The binder covered a surface of an actinomycete GntR family transcriptional regulator made up of short helical stretches, their connecting loops, and a pair of strands joined by a turn. It was a helical minibinder of 78 residues. None of the designs was made or assayed, and all structures and binding effects described here are predictions.

Target sequence: MFDDTRPIFLQLADRVANDVLRGVYEEEQQVPSTNELAAYLRINPATAGKALNRLVDAGVLYKKRGIGMFVSTGAKALIADERQQAFVDRYVVPLIAEAGTLGLSTPDIVRLIEQKAKESAQ

Starting binder sequence: MSLSDEEVLRALQEIMADPEKMRRFLEYYFGGEEELSPEDRERLRRAVREGDIEELEEFFWDRLIEDLSDVVEDFLSQ

Co-folded model of the target and the binder:
Amino acid sequence: MFDDTRPIFLQLADRVANDVLRGVYEEEQQVPSTNELAAYLRINPATAGKALNRLVDAGVLYKKRGIGMFVSTGAKALIADERQQAFVDRYVVPLIAEAGTLGLSTPDIVRLIEQKAKESAQ
Amino acid sequence: MSLSDEEVLRALQEIMADPEKMRRFLEYYFGGEEELSPEDRERLRRAVREGDIEELEEFFWDRLIEDLSDVVEDFLSQ
């Protein structure tokens, strides 16, 4: 299921990366071909190819000519690192900016995070 | 059933001889003619014109399309 707010090829690339991170595809496992993904998801091969190409360029997948594409060794760590950086950019940077507007220091932010994390664990 | 190299080449030549089929083909596999550089468009045309199956396989593999026979069969079936 793809939403309308982002290009389909980016959403597909994210879904394949999530499957690697969650272990649906193991490292060194062959992933579905461009044509297989296109047929299964009912999208053009152009879109599926663009998504897979993005993952090859990022080092998440690699190509074996005449055979297909495979999850790279180290892909899980690579995806995790990229997701952590994206988490920082999407949530932590804006949090710090808003805290500055409210006069909260960095130690104040840390204390609030620890307090709320403790409350959620209960 | 896979198409032979000769059948693949013949199908591609027919697609490229028909401007509407060519436009649909490029849209389907590449996102449109604009998504290919002028150099890549000429590379594709030359490979088809000269019957260079190895160059065609390399061209499509550069774009992660693994089987040229499947490309042709899938396009002709839509």
């Amino acid at each position: 299921m793809f939403d309308d707010t982002r290009p389909i090829f980016l959403q597909l690339a994210d879904r394949v990366a999530n499957d690697v991170l969650r272990g649906v595809y193991e490292e060194e496992q062959q992933v579905p071909s461009t044509n297989e993904l296109a047929a299964y998801l009912r999208i053009n091969p152009a879109t599926a190819g663009k998504a897979l190409n993005r993952l090859v360029d990022a080092g998440v997948l690699y190509k074996k000519r005449g055979i297909g594409m495979f999850v790279s060794t180290g892909a899980k760590a690579l995806i995790a690192d990229e997701r952590q950086q994206a988490f920082v950019d999407r949530y932590v940077v804006p949090l710090i900016a808003e805290a500055g507007t409210l006069g909260l220091s960095t130690p104040d932010i840390v204390r609030l995070i620890e307090q709320k994390a403790k409350e959620s664990a209960q | 059933m896979s198409l032979s190299d000769e059948e693949v080449l013949r199908a591609l030549q027919e697609i490229m001889a028909d401007p509407e089929k060519m436009r649909r083909f490029l849209e389907y596999y590449f996102g449109g003619e604009e998504e290919l550089s002028p150099e890549d468009r000429e590379r594709l045309r030359r490979a088809v014109r000269e019957g260079d199956i190895e160059e065609l396989e390399e061209f499509f593999w550069d774009r992660l399309i693994e089987d040229l026979s499947d490309v042709v069969e899938d396009f002709l079936s839509q």

Each step introduced substitutions into the best binder so far, termed the parent sequence, and was judged against it.

## Step 1: positions 27, 28 and 58

The binder first received E27->Q, Y28->Q and E58->K. In its second helix, E27 grazed target N44 and A46, while Y28 lay against target N44 and P45 and made a backbone hydrogen bond with A46. E58, in the fourth helix, formed a salt bridge with target R65. The variant was predicted to bind worse and could not be placed reliably. Lysine may have repelled the arginine, although the three effects were not separated.

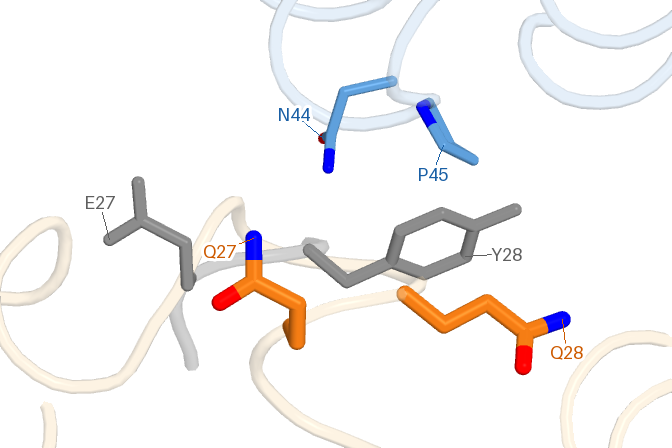
Y28->Q and E27->Q near target N44 and P45, with old side chains in gray, new ones in orange and target residues in blue. The close-ups each come from a single predicted structure, whose polar contacts are dashed; the text goes by what most predictions agree on, which may be fewer bonds.

## Step 2: position 66

E66->F replaced a binder loop glutamate that only brushed target S33 and T34. The substitution was computed to be unfavorable, and the binding geometry became uncertain. An aromatic ring was perhaps a poor match for these small hydroxyl-bearing residues.

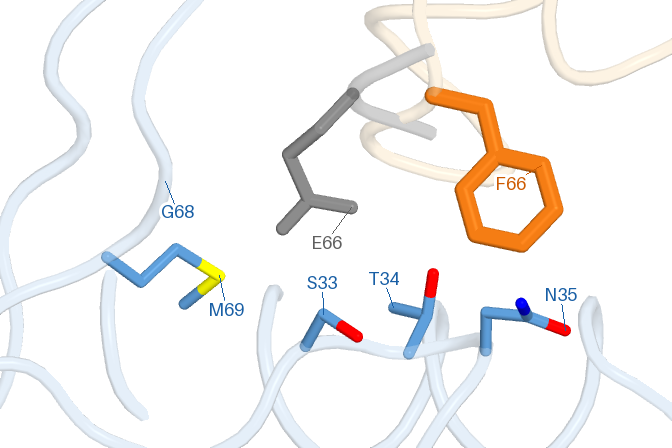
E66->F beside target S33, T34 and N35.

## Step 3: positions 27, 30 and 66

E27->Q, F30->Y and E66->K altered residues at the fringe of the interface. The first two lay marginally against target A46, with E27 also near N44, and E66 skirted target S33 and T34. This combination scored below the parent sequence and gave no dependable placement. Losing two acidic groups may have mattered, but the faint original contacts offered little explanation.

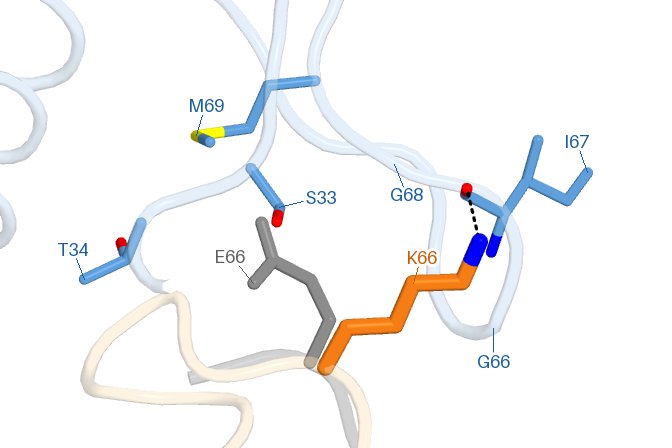
E66->K near target S33, T34 and M69.

## Step 4: position 64

L64->G removed a side chain from the binder's fourth helix. The leucine nestled among target L52, N53, K63 and M69, and its backbone hydrogen-bonded to target T34. By the model, the variant was less likely to bind, with no well-defined complex. Glycine probably left the partly hydrophobic patch uncovered and may have loosened the helix.

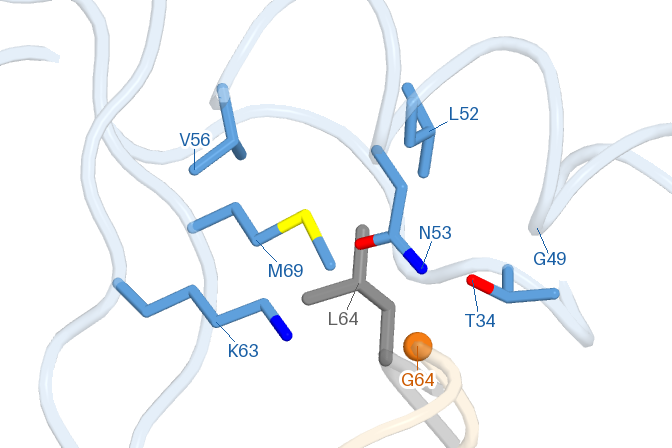
L64->G among target T34, L52, N53, K63 and M69.

## Step 5: position 30

F30->S exchanged a binder ring that scarcely reached target A46 for a small polar group. The prediction was for worse binding, and the model found no convincing arrangement. So little contact did not explain the loss; the phenylalanine may instead have supported the binder's own fold.

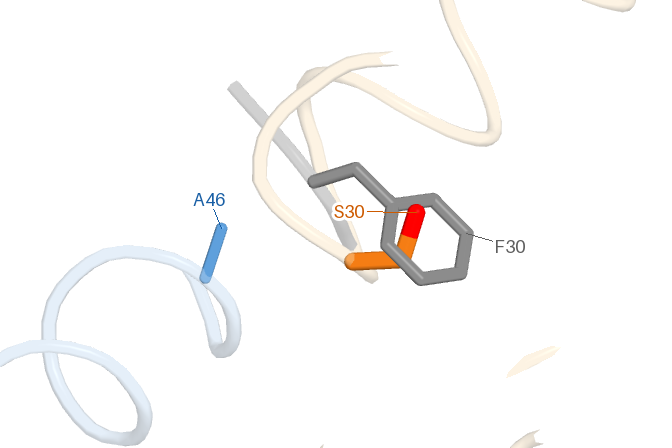
F30->S near target A46.

## Step 6: position 66

E66->R reversed the charge of the binder residue lying loosely beside target S33 and T34. It was computed to be strongly unfavorable and left the binder without a reliable position. Since phenylalanine had also scored lower, the glutamate seemed to offer something neither replacement could, possibly its ability to accept hydrogen bonds.

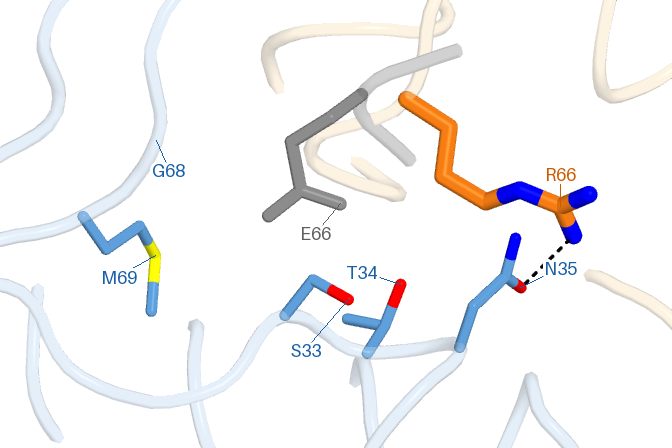
E66->R beside target S33, T34 and N35.

## Step 7: position 28

Y28->L put an aliphatic side chain in place of the binder tyrosine that rested on target N44 and P45 and bonded through its backbone to A46. The variant was predicted to bind far better and became the parent sequence.

L28 kept the backbone bond but gave up the packing. Elsewhere the binder shifted: its L64 now lay against target T34 and P45, while its I65 gained a backbone hydrogen bond to T34 and occupied the patch L64 had covered. The smaller side chain may have allowed the whole binder to seat more favorably.

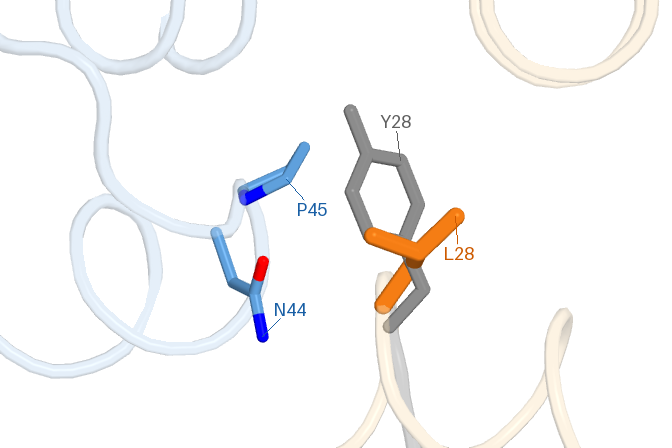
Y28->L next to target N44 and P45.

## Step 8: positions 22, 58 and 65

Next came M22->Q, E58->D and I65->N. Binder M22 had no persistent target contact, and E58 by now only skimmed target R65. The loop residue I65 sat against target L52, N53, K63 and M69, with its backbone bonded to T34. The set scored above the parent sequence and was carried forward.

Q22 stayed clear of the target, and D58 restored the salt bridge to R65. N65 hydrogen-bonded to target N53 and K63 while still lying against K63 and M69, suggesting that an amide suited the patch's polar rim. Binder W61 gained a backbone bond to target K63. Binder E66 gained a bond to target S33 and packing against T34 but lost a bond to N35, and L64 left target P45. No single substitution could be credited.

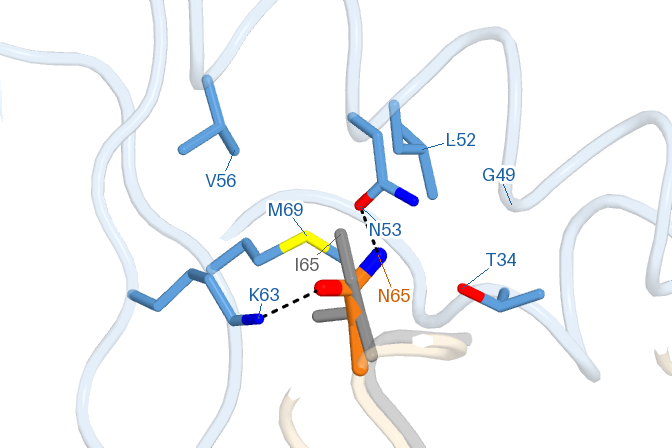
I65->N among target L52, N53, K63 and M69.

## Step 9: positions 63, 64 and 66

R63->N, L64->V and E66->L were introduced together. The backbones of binder R63 and L64 bonded to target N53 and T34, respectively, and L64 also leaned on T34. Binder E66 lay along target T34 and N35, hydrogen-bonding to their backbone and to S33. The model rated the variant much less likely to bind.

The backbone bonds at positions 63 and 64 survived, but L66 retained only packing, and binder N65 no longer rested on target K63. Leucine's inability to replace the glutamate's hydrogen bonds was one plausible cause.

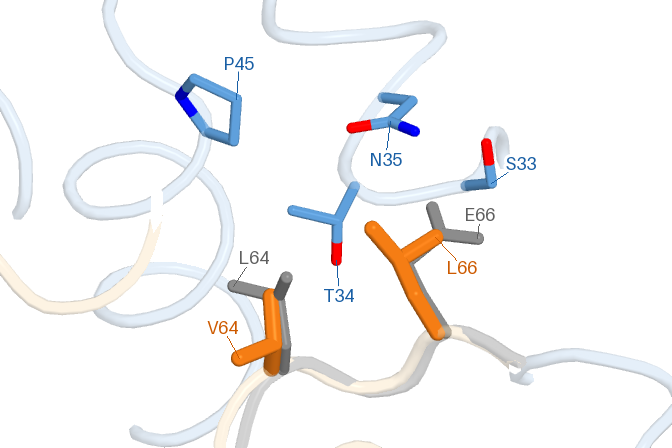
E66->L and L64->V near target S33, T34, N35 and P45.

## Step 10: position 63

R63->N was then made alone, at the fourth-helix residue whose backbone bonded to target N53. It scored far below the parent sequence, with no trustworthy placement, and so might by itself have accounted for the previous result. A backbone contact did not explain this dependence on the side chain, though asparagine's weaker helix propensity may have contributed.

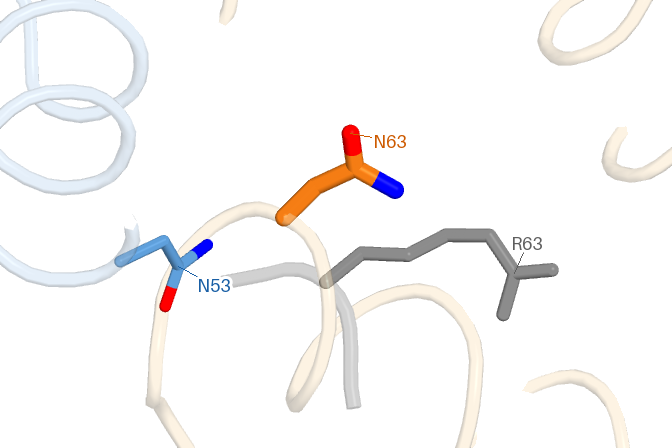
R63->N beside target N53.

## Step 11: positions 27, 64 and 74

This step combined E27->D, L64->V and D74->F. Binder E27 lightly touched target N44 and A46, L64 lay against and bonded to target T34, and D74, in the fifth helix, rested on target N35. The combination was computed to be favorable and became the new parent sequence.

D27 remained peripheral, and V64 kept only the backbone bond. F74 spanned target N35 and P45. Binder L28 now met target N44 and P45, and binder Y29 hydrogen-bonded to N35. Aromatic packing on the proline may have helped close this side of the interface, although D74->F was never tried alone.

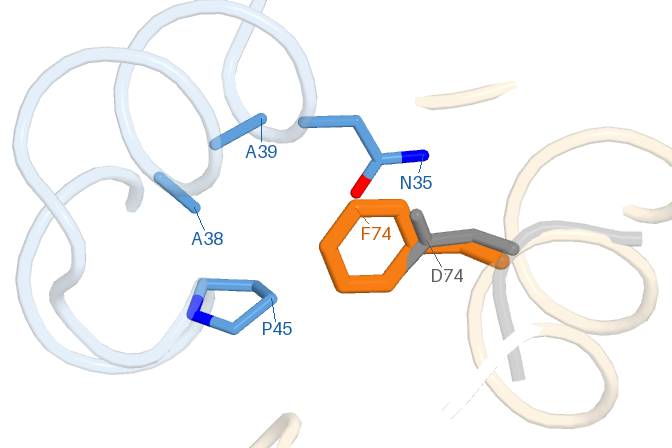
D74->F among target N35, A38, A39 and P45.

## Step 12: position 70

D70->S changed a residue in the binder's fifth helix whose backbone hydrogen-bonded to target N35. Predicted binding was essentially unchanged, and the parent sequence was retained. Serine preserved the bond, suggesting that the negative charge was dispensable.

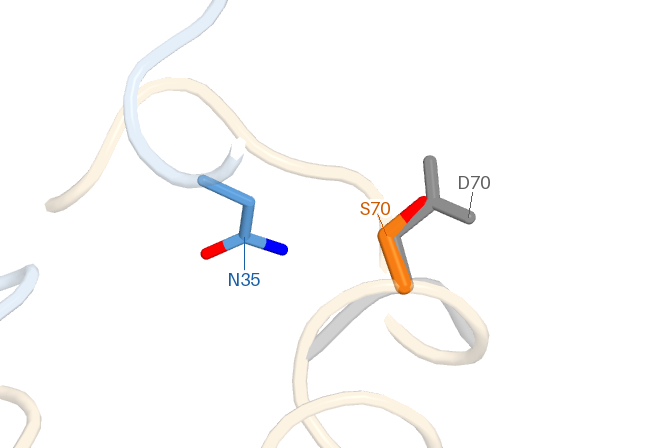
D70->S next to target N35.

## Step 13: positions 57, 65 and 71

The binder received E57->L, N65->D and V71->L. E57 and V71 made only glancing contact with target R65 and N35, respectively, whereas N65 bonded to target N53 and K63 and lay against K63 and M69. Binding was predicted to be much worse, and no complex was modelled with confidence. Aspartate lacks the amide's hydrogen bond donor and is costly to bury, but either leucine could also have contributed.

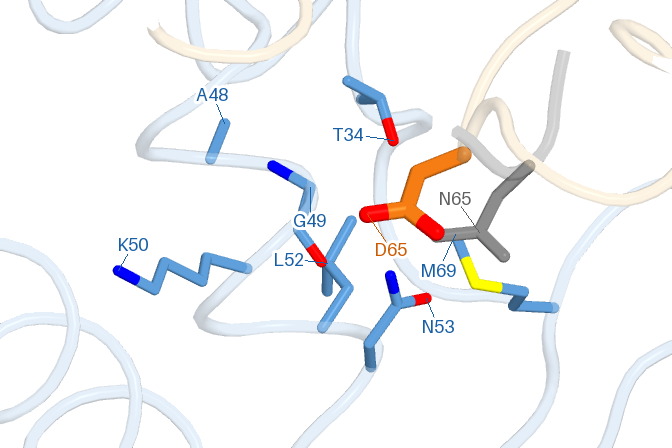
N65->D, laid onto the earlier design's pose, near target L52, N53 and M69.

## Step 14: position 70

D70->Y placed a large ring on the binder backbone that bonded to target N35. This variant scored well below the parent sequence. Y70 lost the bond and hardly reached N35, and binder N65 lost its packing against target K63. Given that serine was tolerated, the likely difficulty was bulk.

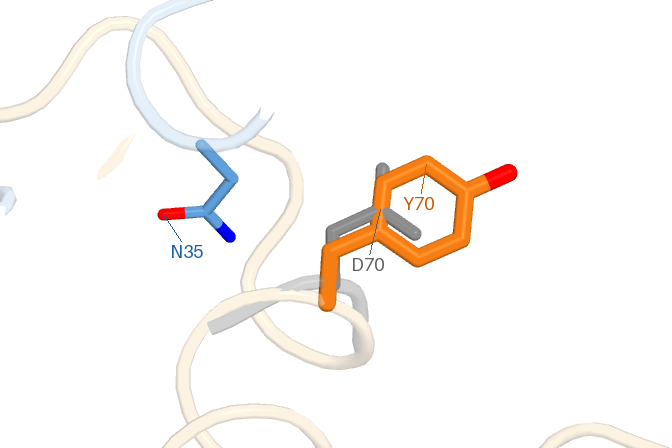
D70->Y next to target N35.

## Step 15: positions 61, 66 and 67

W61->I, E66->A and D67->L were applied together. Binder W61 spread across target K63, K64, R65 and G68, with a backbone bond to K63. Binder E66 bonded to target S33, T34 and N35, and the neighboring D67 just reached target G66. By the model, the variant was far less likely to bind, and its position was unresolved. Losing both the broad indole surface and the glutamate's bonds probably weakened the interface, in unknown proportions.

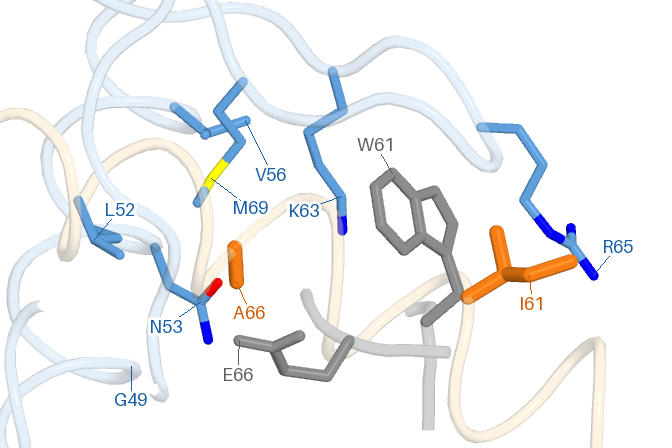
W61->I and E66->A, laid onto the earlier design's pose, with target N53, K63, R65 and M69.

## Step 16: positions 30, 58 and 67

F30->L, D58->F and D67->K replaced the binder's salt bridge partner for target R65, at position 58, and residues in slight contact with target A46 and G66. The changes were computed to be highly unfavorable, leaving no credible docked structure. Removing the bridge and adding positive charge near the target's basic turn may both have hurt, though neither was isolated.

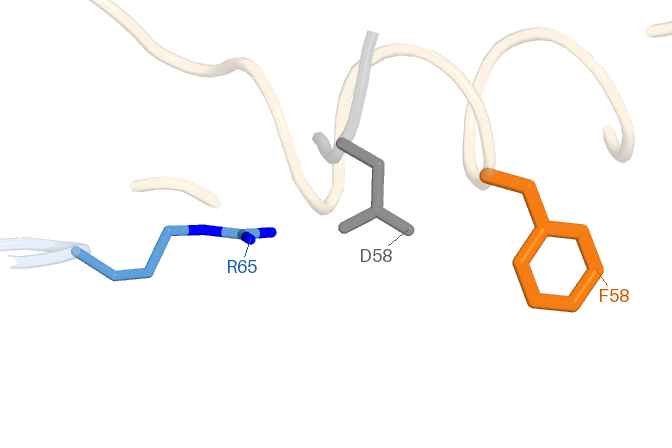
D58->F, laid onto the earlier design's pose, beside target R65.

## Step 17: positions 28, 65 and 74

L28->R, N65->D and F74->N were combined. Binder L28 and F74 both lay against target P45, also meeting N44 and N35, respectively, and L28 bonded through its backbone to A46. Binder N65 hydrogen-bonded to target N53 and K63. The variant was predicted to bind far worse and could not be positioned with any certainty. Polar replacements plausibly stripped the proline of its nonpolar cover, while aspartate may again have been ill suited to position 65.

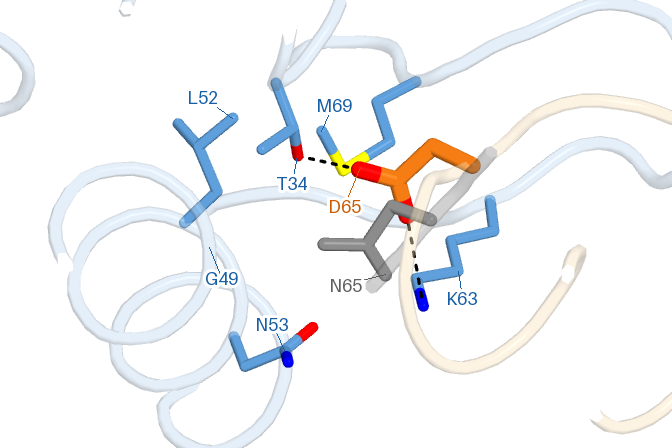
N65->D among target T34, L52, N53, K63 and M69.

## The resulting binder

The best design was that of step 11, carrying M22->Q, E27->D, Y28->L, E58->D, L64->V, I65->N and D74->F. It was predicted to bind far better than the starting design, through a confidently modelled interface.

Final binder sequence: MSLSDEEVLRALQEIMADPEKQRRFLDLYFGGEEELSPEDRERLRRAVREGDIEELEDFFWDRVNEDLSDVVEFFLSQ

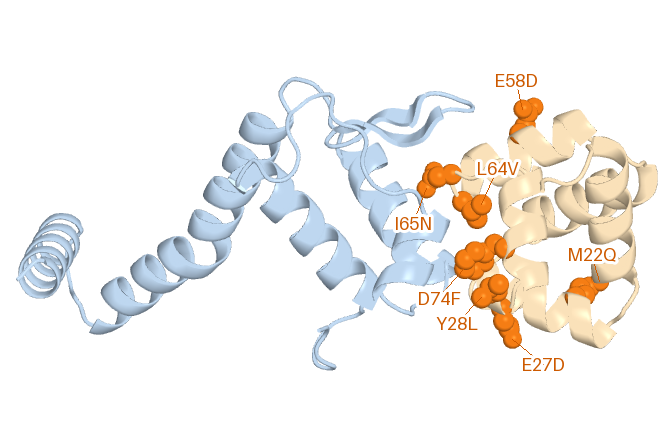
The final complex, with the target in pale blue, the binder in pale orange and side chains that differ from the start as orange spheres.

The predictions favored nonpolar cover for target P45, supplied by binder L28, Y29 and F74, with leucine clearly preferred to tyrosine at position 28. Along the target's strands and turn, they favored a broad aromatic at binder position 61, an acid at 58 facing R65, and a neutral amide at 65 bonding to N53 and K63. Support for these last three, and for F74, came from modelled contacts and combined substitutions. Beside target S33, T34 and N35, glutamate was favored at binder position 66, where every variant carrying a replacement scored lower.

Backbone hydrogen bonds from binder positions 28, 61, 63, 64 and 70 completed the interface, and the model remained sensitive to side chains at such sites. It favored arginine over asparagine at 63, an aliphatic residue over glycine at 64, and a small residue such as aspartate or serine at 70. The predictions argued against a bulky ring at 70, an aromatic or basic residue at 66, and replacing binder F30 with serine, however little it touched the target.